# Changes to a nanobody against a LysR family regulator

The target was a LysR family transcriptional regulator from Sphingobium fluviale.

Target sequence: MINAGRKRISRVNVRTFDIGKFDLNLLRALHMLLRERNVTRAANELHVTQQAMSGSLKRLRQHFDDPLFIRVGQHLEPTPMVLIFIES

Starting nanobody, numbered sequentially like the target: DVQLVESGGGLVNPGGSLRLSCAASGRTFDRYLYGWFRQAPGKEREFVVAIYRDIKTKDAVSLEGRFTISRDNAKNTVYLQINSLRPEDTAVYYCASISPLNLGYEYPASTFDYWGQGTLVTVSS

Backbone model:
């Protein structure tokens, strides 16, 4: 969380802050949402509440500027953005 | 800053079909999710179906697949095809949109930001 003492370099600081903290927890959430295709099951697998998983999805959406998943019936359908990111 | 105008409502016989249109104006039609809701007399608005780009939801299970959403990007228009109409389908049908960044897990009406004025569908009994 805290990167106190880092010099201000506008683009680099924003990328470093987002990437470092973002990758660990949010990548787990993204992977589990893709595997389970269901918010409740993904939350259960990571031992978090459904509210916490929904919060992670909201942060992921802000990062990618994309909904990432759309609910279709009882399942989540990933957007092309998720598929592109996973292949890279 | 999306404006939505529904059209195509009217009186139909049971078993009939109807296509509703939702003309969207404003910027970036392709960046919003569009949904159809309906409100029967004395009932709360209920979700029918939604679309985001090429991804279509299925209609609610109680609607038995009779409601299908589509869109035409060249016309900035979203459509609702309603088949096998029943008297209980009588309602005001609303088009609504939401930024994908604000999309929740469910599709409650309270999360949608922009709404049309509605178009009335009446199915004779």
């Amino acid at each position: 969380m805290i990167n106190a003492g880092r010099k201000r370099i506008s683009r680099v600081n924003v990328r470093t802050f987002d990437i470092g903290k973002f990758d660990l927890n949010l990548l787990r959430a993204l992977h589990m949402l893709l595997r389970e295709r269901n918010v409740t099951r993904a939350a259960n697998e990571l031992h978090v509440t459904q509210q916490a998983m929904s919060g992670s999805l909201k942060r992921l959406r802000q990062h990618f500027d994309d909904p990432l998943f759309i609910r279709v019936g009882q399942h989540l359908e990933p957007t092309p953005m998720v598929l592109i990111f996973i292949e890279s | 800053d999306v404006q939505l105008v529904e059209s195509g409502g009217g009186l139909v016989n049971p078993g009939g079909s109807l296509r509703l249109s939702c003309a969207a104006s404003g910027r970036t039609f392709d960046r919003y999710l569009y949904g159809w809701f309906r409100q029967a007399p004395g009932k709360e608005r209920e979700f029918v179906v939604a679309i985001y780009r090429d991804i279509k939801t299925k209609d609610a299970v109680s609607l038995e697949g009779r409601f299908t959403i589509s869109r035409d990007n060249a016309k900035n228009t979203v459509y609702l095809q309603i088949n096998s109409l029943r008297p209980e389908d009588t309602a005001v049908y609303y088009c609504a949109s939401i930024s994908p960044l604000n999309l929740g897990y469910e599709y409650p009406a309270s999360t949608f930001d922009y709404w049309g004025q509605g178009t009335l569908v009446t199915v004779s009994s």

All structures and effects on binding described here were computed by a predictive model, not measured.

## K56Y/Y107Q

In the starting binder, K56 in CDR2 grazed target V72, and Y107 in CDR3 hydrogen-bonded to the backbone of target R71. Two changes were made, K56Y/Y107Q, and the predicted outcome for binding was a steep decline.

The variant could not be placed reliably on the target. Glutamine may have been too short to replace the tyrosine, but the two changes were not separated. The starting design remained the parent, the best design so far and the basis for the next variant.

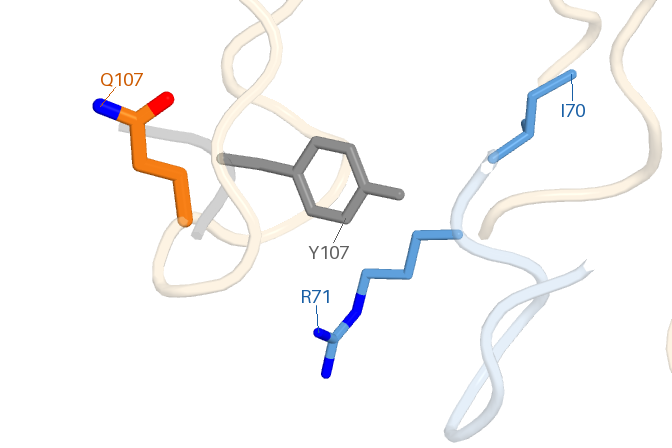
Y107Q is shown with the old side chain in gray, the new one in orange, and target I70 and R71 in blue. Each close-up shows one of several predicted models, with close polar atoms joined by dashes; the text goes by what most predictions agree on, which may be fewer bonds.

## Y105G

Binder Y105, in CDR3, rested against target V39 and R71. The model suggested that Y105G enhanced recognition of the target.

Glycine gave up that packing and formed a hydrogen bond from its backbone to target R71. Removing the bulky ring may have let the loop settle more comfortably. This variant became the parent.

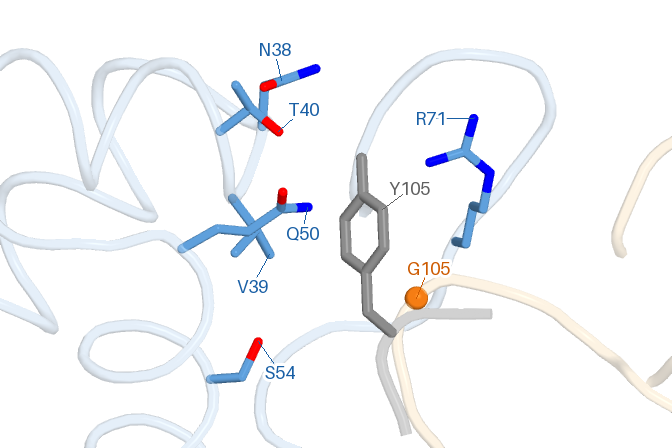
Y105G is shown with nearby target residues, including V39, S54 and R71.

## L101P

Binder L101, in CDR3, lay against target R61, D65, D66 and P67. After L101P, the binder was predicted to bind far more loosely.

No dependable pose emerged. Proline has less reach than leucine and restricts the backbone, so it probably disturbed both the packing and the shape of the loop.

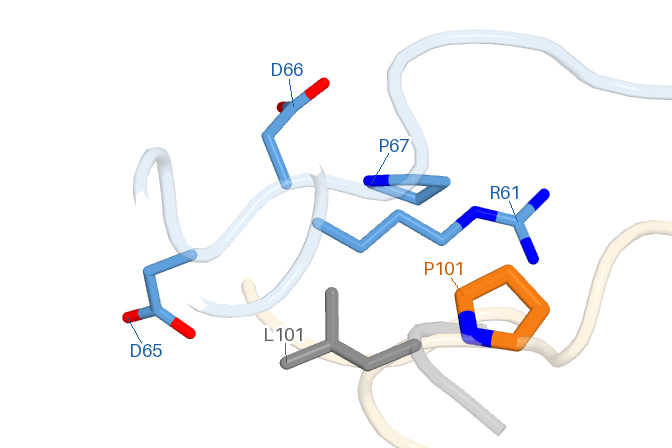
L101P is shown beside target R61, D65, D66 and P67.

## Y52R

Binder Y52, in CDR2, covered target P67 and I70. Binding was examined for the Y52R variant, and the computed result was a large loss relative to the parent.

The model found no convincing arrangement of the complex. Proline and isoleucine offer a nonpolar surface, which likely suited an aromatic ring better than a flexible, charged arginine.

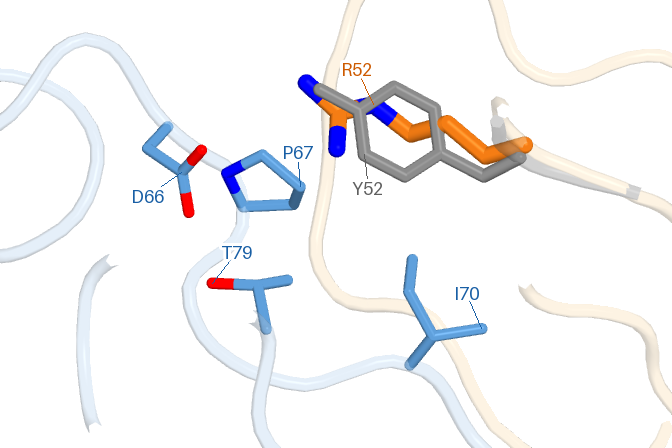
Y52R is laid onto the parent's pose, with target D66, P67, I70 and T79.

## K56Y/L103Y

Binder K56 lightly touched target V72, while the backbone of L103, in CDR3, hydrogen-bonded to target R61. Owing to K56Y/L103Y, the modelled complex weakened.

Y56 still only grazed V72. Y103 kept the backbone bond, packed against target R61 and I70, and hydrogen-bonded to the backbone of target R71, but binder L101 lost its packing on R61. The larger ring may have gained contacts at its neighbor's expense, although K56Y could also have contributed.

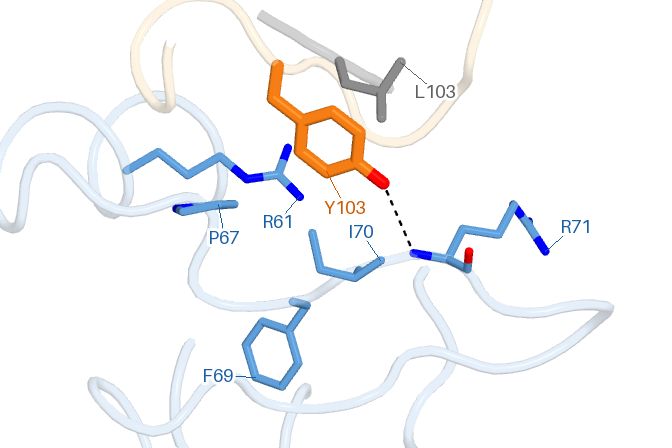
L103Y is shown among target R61, P67, F69, I70 and R71.

## L33Y

Binder L33, in CDR1, just reached target I70. The change L33Y was made, and the predicted outcome was a sharp decline in binding.

The variant had no trustworthy pose. Tyrosine may have been too long for this spot, or its hydroxyl may have lacked a partner beside the nonpolar I70.

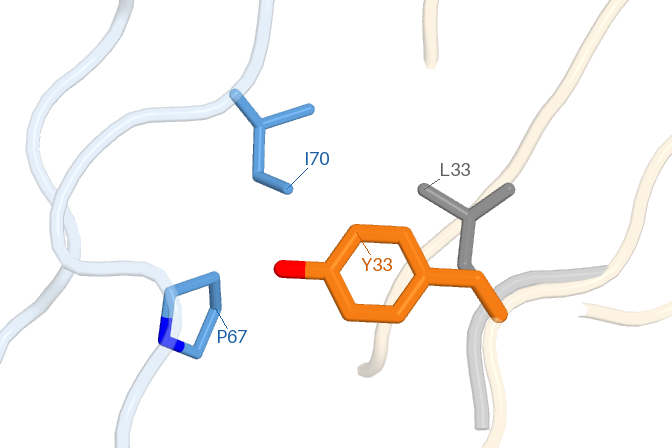
L33Y is laid onto the parent's pose, with target P67 and I70.

## P100Y/G105P

In CDR3, binder P100 sat against target P67, and the G105 backbone bonded to target R71. The model suggested that P100Y/G105P greatly hindered recognition.

Y100 packed against target D65, D66 and P67 and hydrogen-bonded to D65, including its backbone, while P105 kept the bond to R71. Binder R53 gained a salt bridge to target D66, and binder L101 reached target Q62. These added contacts did not explain the loss. Removing one proline and introducing another may have strained the loop.

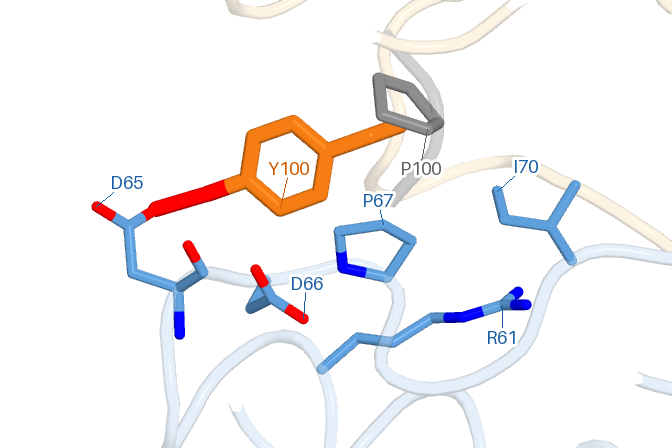
P100Y is shown with target R61, D65, D66, P67 and I70.

## G105I

The parent's G105 met target R71 through a backbone hydrogen bond. After G105I, the binder was expected to bind about as before.

Isoleucine exchanged that bond for packing against target V39, apparently an even trade. The earlier gain therefore seemed to owe more to removing tyrosine than to any need for glycine. The parent kept G105.

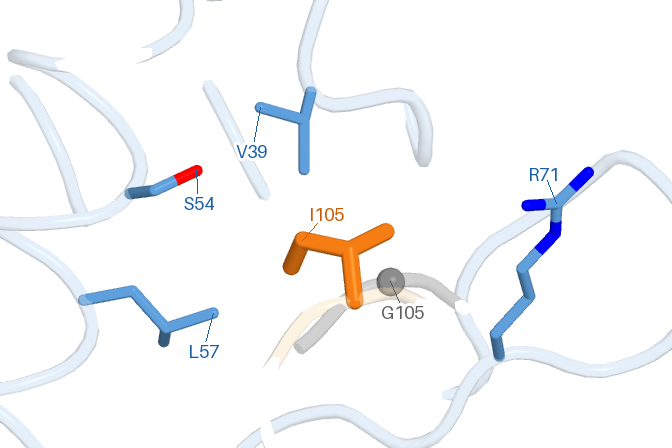
G105I is shown near target V39, S54, L57 and R71.

## P108R

Binder P108, in CDR3, had no consistent contact with the target. Binding was examined for the P108R variant, and the computed result was a gain over the parent.

Arginine made no lasting contact either, so the interface offered no direct explanation. Replacing proline may have relaxed the loop next to binder Y107. The new parent carried Y105G/P108R.

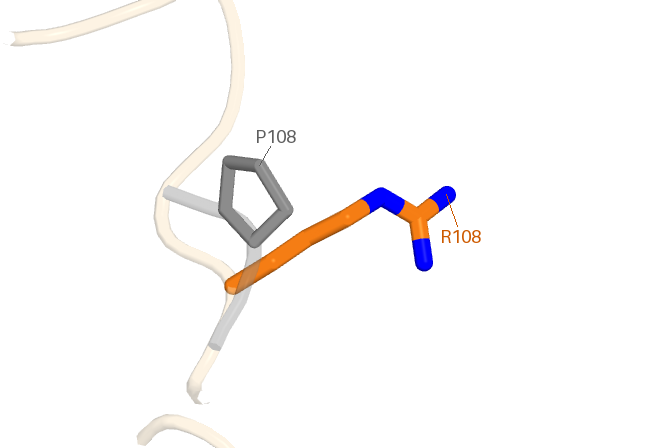
P108R is shown with no target residue close enough to be drawn.

## T57V

Binder T57, in CDR2, brushed target R71 and V72. Owing to T57V, the predicted complex weakened greatly.

Valine packed against target V72 and made a backbone-to-backbone hydrogen bond with target G73, and the pose shifted. Binder L101 gained contacts with target R61 and Q62, and binder L103 with target P67. However, binder I55 lost its packing against target I70, E77 and T79, which probably outweighed those gains. Even swapping a hydroxyl for a methyl could thus rearrange the modelled interface.

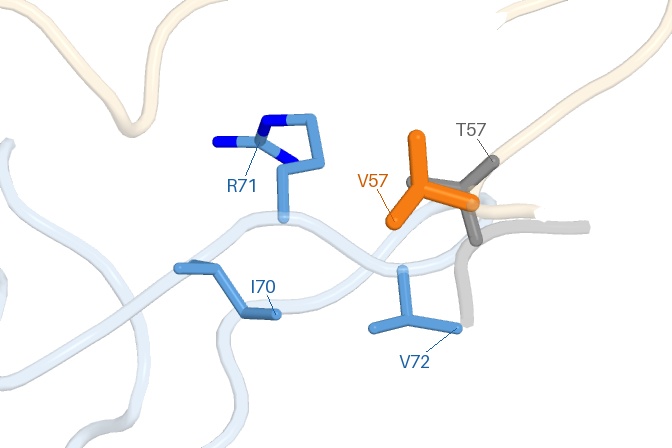
T57V is shown beside target I70, R71 and V72.

## P100L

Binder P100 rested on target P67. A single change, P100L, was made, and the outcome was a large decline in predicted binding.

Leucine still packed against P67, but neighboring binder L101 lost contact with target D66. Proline's rigid ring may have helped position L101, a job that nonpolar character alone could not do.

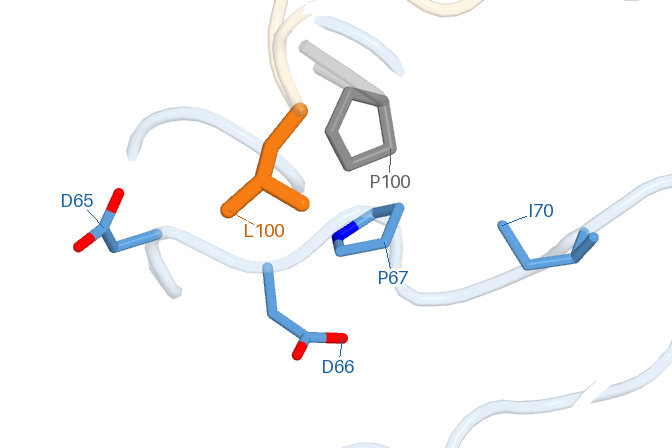
P100L is shown with target D65, D66, P67 and I70.

## L103S

In this parent, binder L103 made only glancing contact with target R61 and I70. The model suggested that L103S hindered recognition of the target.

S103 formed a backbone hydrogen bond to R61, a kind of contact that does not require serine's side chain. Leucine may have supplied useful nonpolar cover or supported the loop, and it was retained.

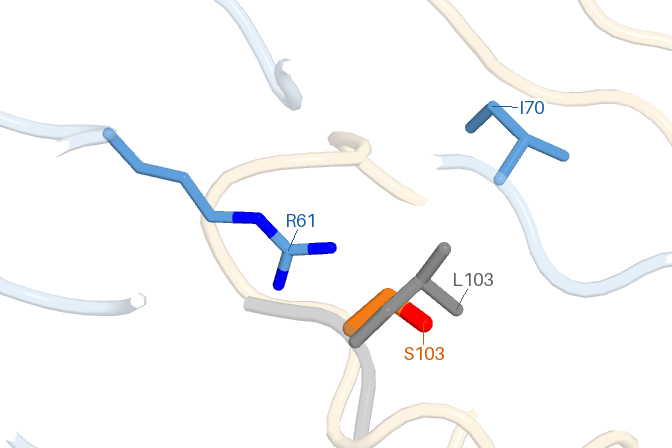
L103S is shown next to target R61 and I70.

## L33K

Binder L33 now packed against target I70. After L33K, the binder was expected to bind much more loosely.

No reliable placement was found. Lysine would put a charge beside a hydrocarbon side chain, where the cost of shedding water probably went unrepaid.

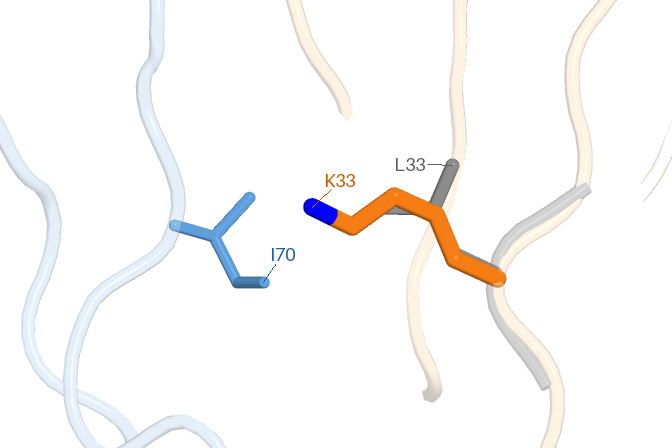
L33K is laid onto the parent's pose, with target I70.

## L101D

Binder L101 lay across target R61, D66 and P67. Binding was examined for the L101D variant, and the predicted result was a heavy loss relative to the parent.

The model could not settle on a pose. Although aspartate could in principle pair with R61, it removed nonpolar surface and was likely repelled by target D65 and D66.

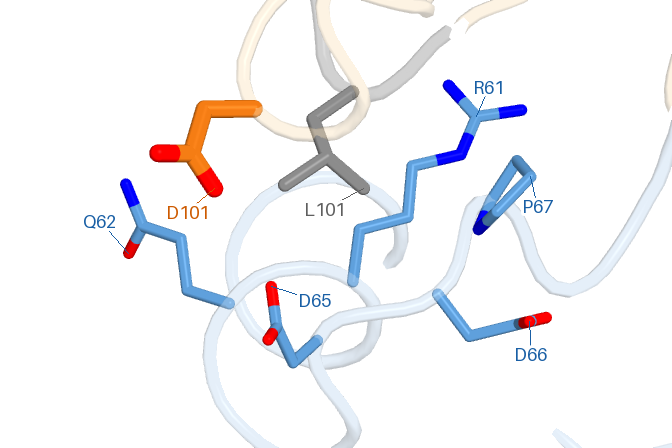
L101D is shown among target R61, Q62, D65, D66 and P67.

## L33F/S99D

Binder L33 leaned on target I70, while S99, in CDR3, had no persistent target contact. Owing to L33F/S99D, the modelled complex strengthened.

F33 kept the packing against I70, and D99 likewise made no steady contact. Binder Y52 gained packing against target T79, while binder L101 lost it with target P67. Phenylalanine may have filled the space beside I70 without the burden of tyrosine's hydroxyl, but an indirect effect of D99 was also possible. Neither was tested alone, and both passed into the new parent.

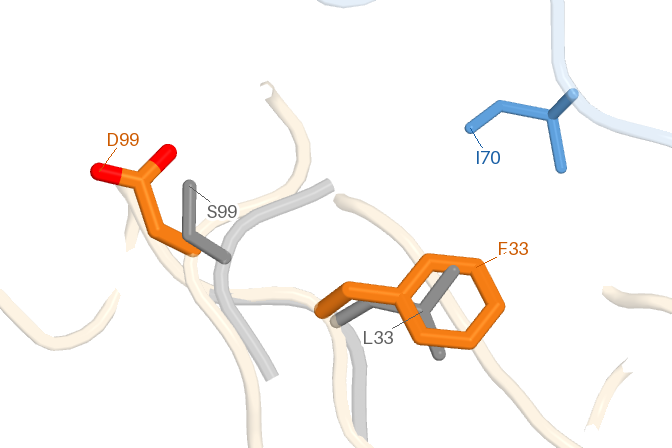
L33F/S99D is shown with target I70.

## P100F/Y107I

Binder P100 contacted target P67, and binder Y107 both lay against target R71 and hydrogen-bonded to its backbone. The changes P100F/Y107I were made, and the predicted outcome was a severe decline in binding.

The variant lacked a credible pose. Phenylalanine removed proline's backbone constraint, and the isoleucine side chain cannot form hydrogen bonds. Either could have accounted for the loss.

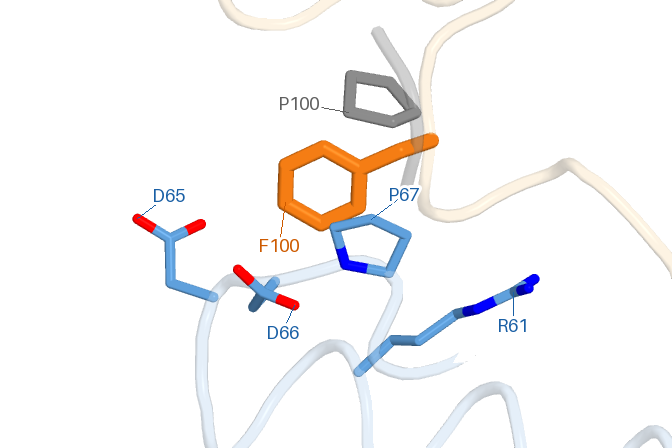
P100F is shown beside target R61, D65, D66 and P67.

## F33N/P100L

Binder F33 and P100 packed against target I70 and P67, respectively. The model suggested that F33N/P100L strongly hindered recognition.

No well-defined complex resulted. Small, polar asparagine seemed a poor partner for I70, but P100L alone had already been very damaging in an earlier parent, so the cost of F33N remained unknown.

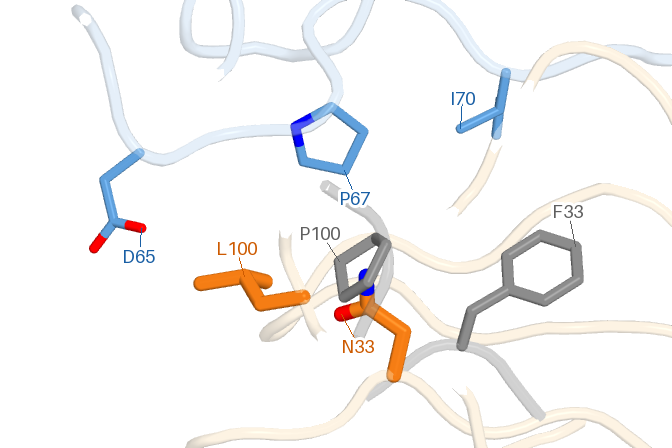
F33N/P100L is shown with target D65, P67 and I70.

## L101W

Binder L101 nestled against target R61, D65 and D66. After L101W, the binder was predicted to hold the target far more loosely.

Its position on the target was uncertain. Tryptophan is hydrophobic but much larger than leucine. Together with the proline and aspartate variants, this suggested that the site was selective for size and shape as well as chemistry.

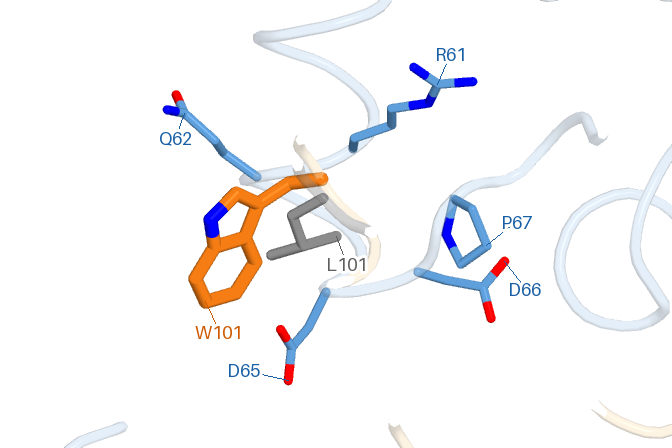
L101W is shown among target R61, Q62, D65, D66 and P67.

## Y52V

Binder Y52 spanned target P67, I70 and T79. Binding was examined for the Y52V variant, and the computed result was a large loss against the parent.

The model gave no secure pose. Valine is nonpolar but was probably too short to bridge these residues. Since the long arginine had also fared badly, the broad, flat ring seemed to matter.

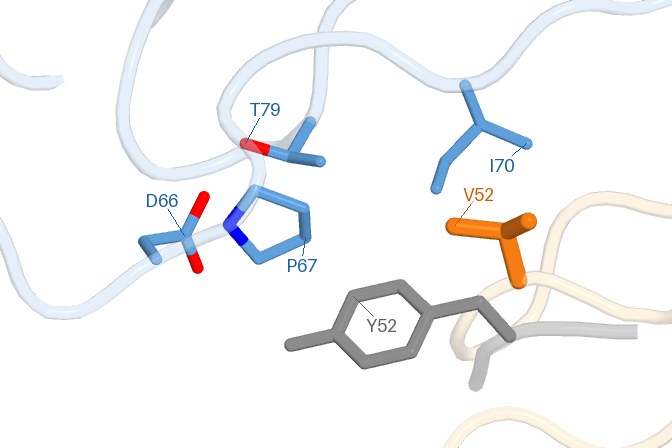
Y52V is laid onto the parent's pose, with target D66, P67, I70 and T79.

## L33F/S99D/Y105G/P108R

The best design overall carried L33F/S99D/Y105G/P108R. Its predicted binding was far better than that of the starting nanobody, and its interface was modelled with confidence.

Final sequence: DVQLVESGGGLVNPGGSLRLSCAASGRTFDRYFYGWFRQAPGKEREFVVAIYRDIKTKDAVSLEGRFTISRDNAKNTVYLQINSLRPEDTAVYYCASIDPLNLGGEYRASTFDYWGQGTLVTVSS

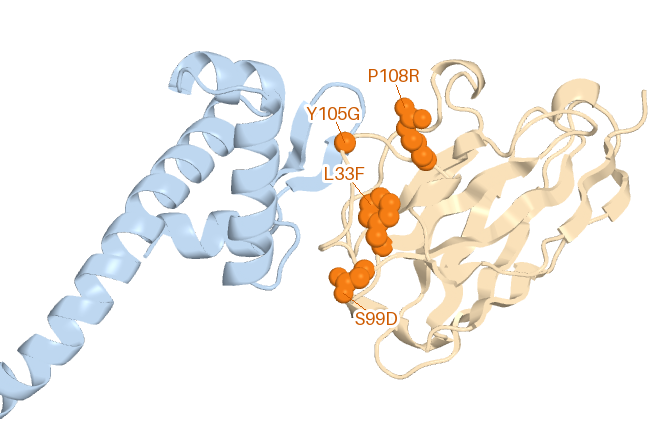
The final complex is shown with the target in pale blue, the binder in pale orange, and the side chains of L33F/S99D/Y105G/P108R as orange spheres.

## What the target wanted from a binder

The predictions favored aromatic and aliphatic cover around target P67, I70 and T79. Binder Y52 supplied a broad ring, I55 reached target I70, E77 and T79, and position 33 met I70 with leucine or, alongside D99, phenylalanine. Next to this patch, they favored a rigid proline at binder position 100 and a medium-sized, nonpolar leucine at 101, facing target R61, D65 and D66. Binder R31 formed a salt bridge with target D65 in both the starting and final designs, though it was never varied.

Further along CDR3, the preferred design used the backbones of L103 and G105 to hydrogen-bond to target R61 and R71, respectively, and Y107 to pack against R71 and bond to its backbone. Isoleucine served about as well as glycine at binder position 105, and arginine was preferred to proline at 108 without any steady contact.

On the binder, the predictions argued against tyrosine or lysine at 33, losing the ring at 52, valine at 57, replacing P100 or L101, and serine at 103. They favored preserving the central packing and, by inference, the loop shapes that supported it over simply adding contacts.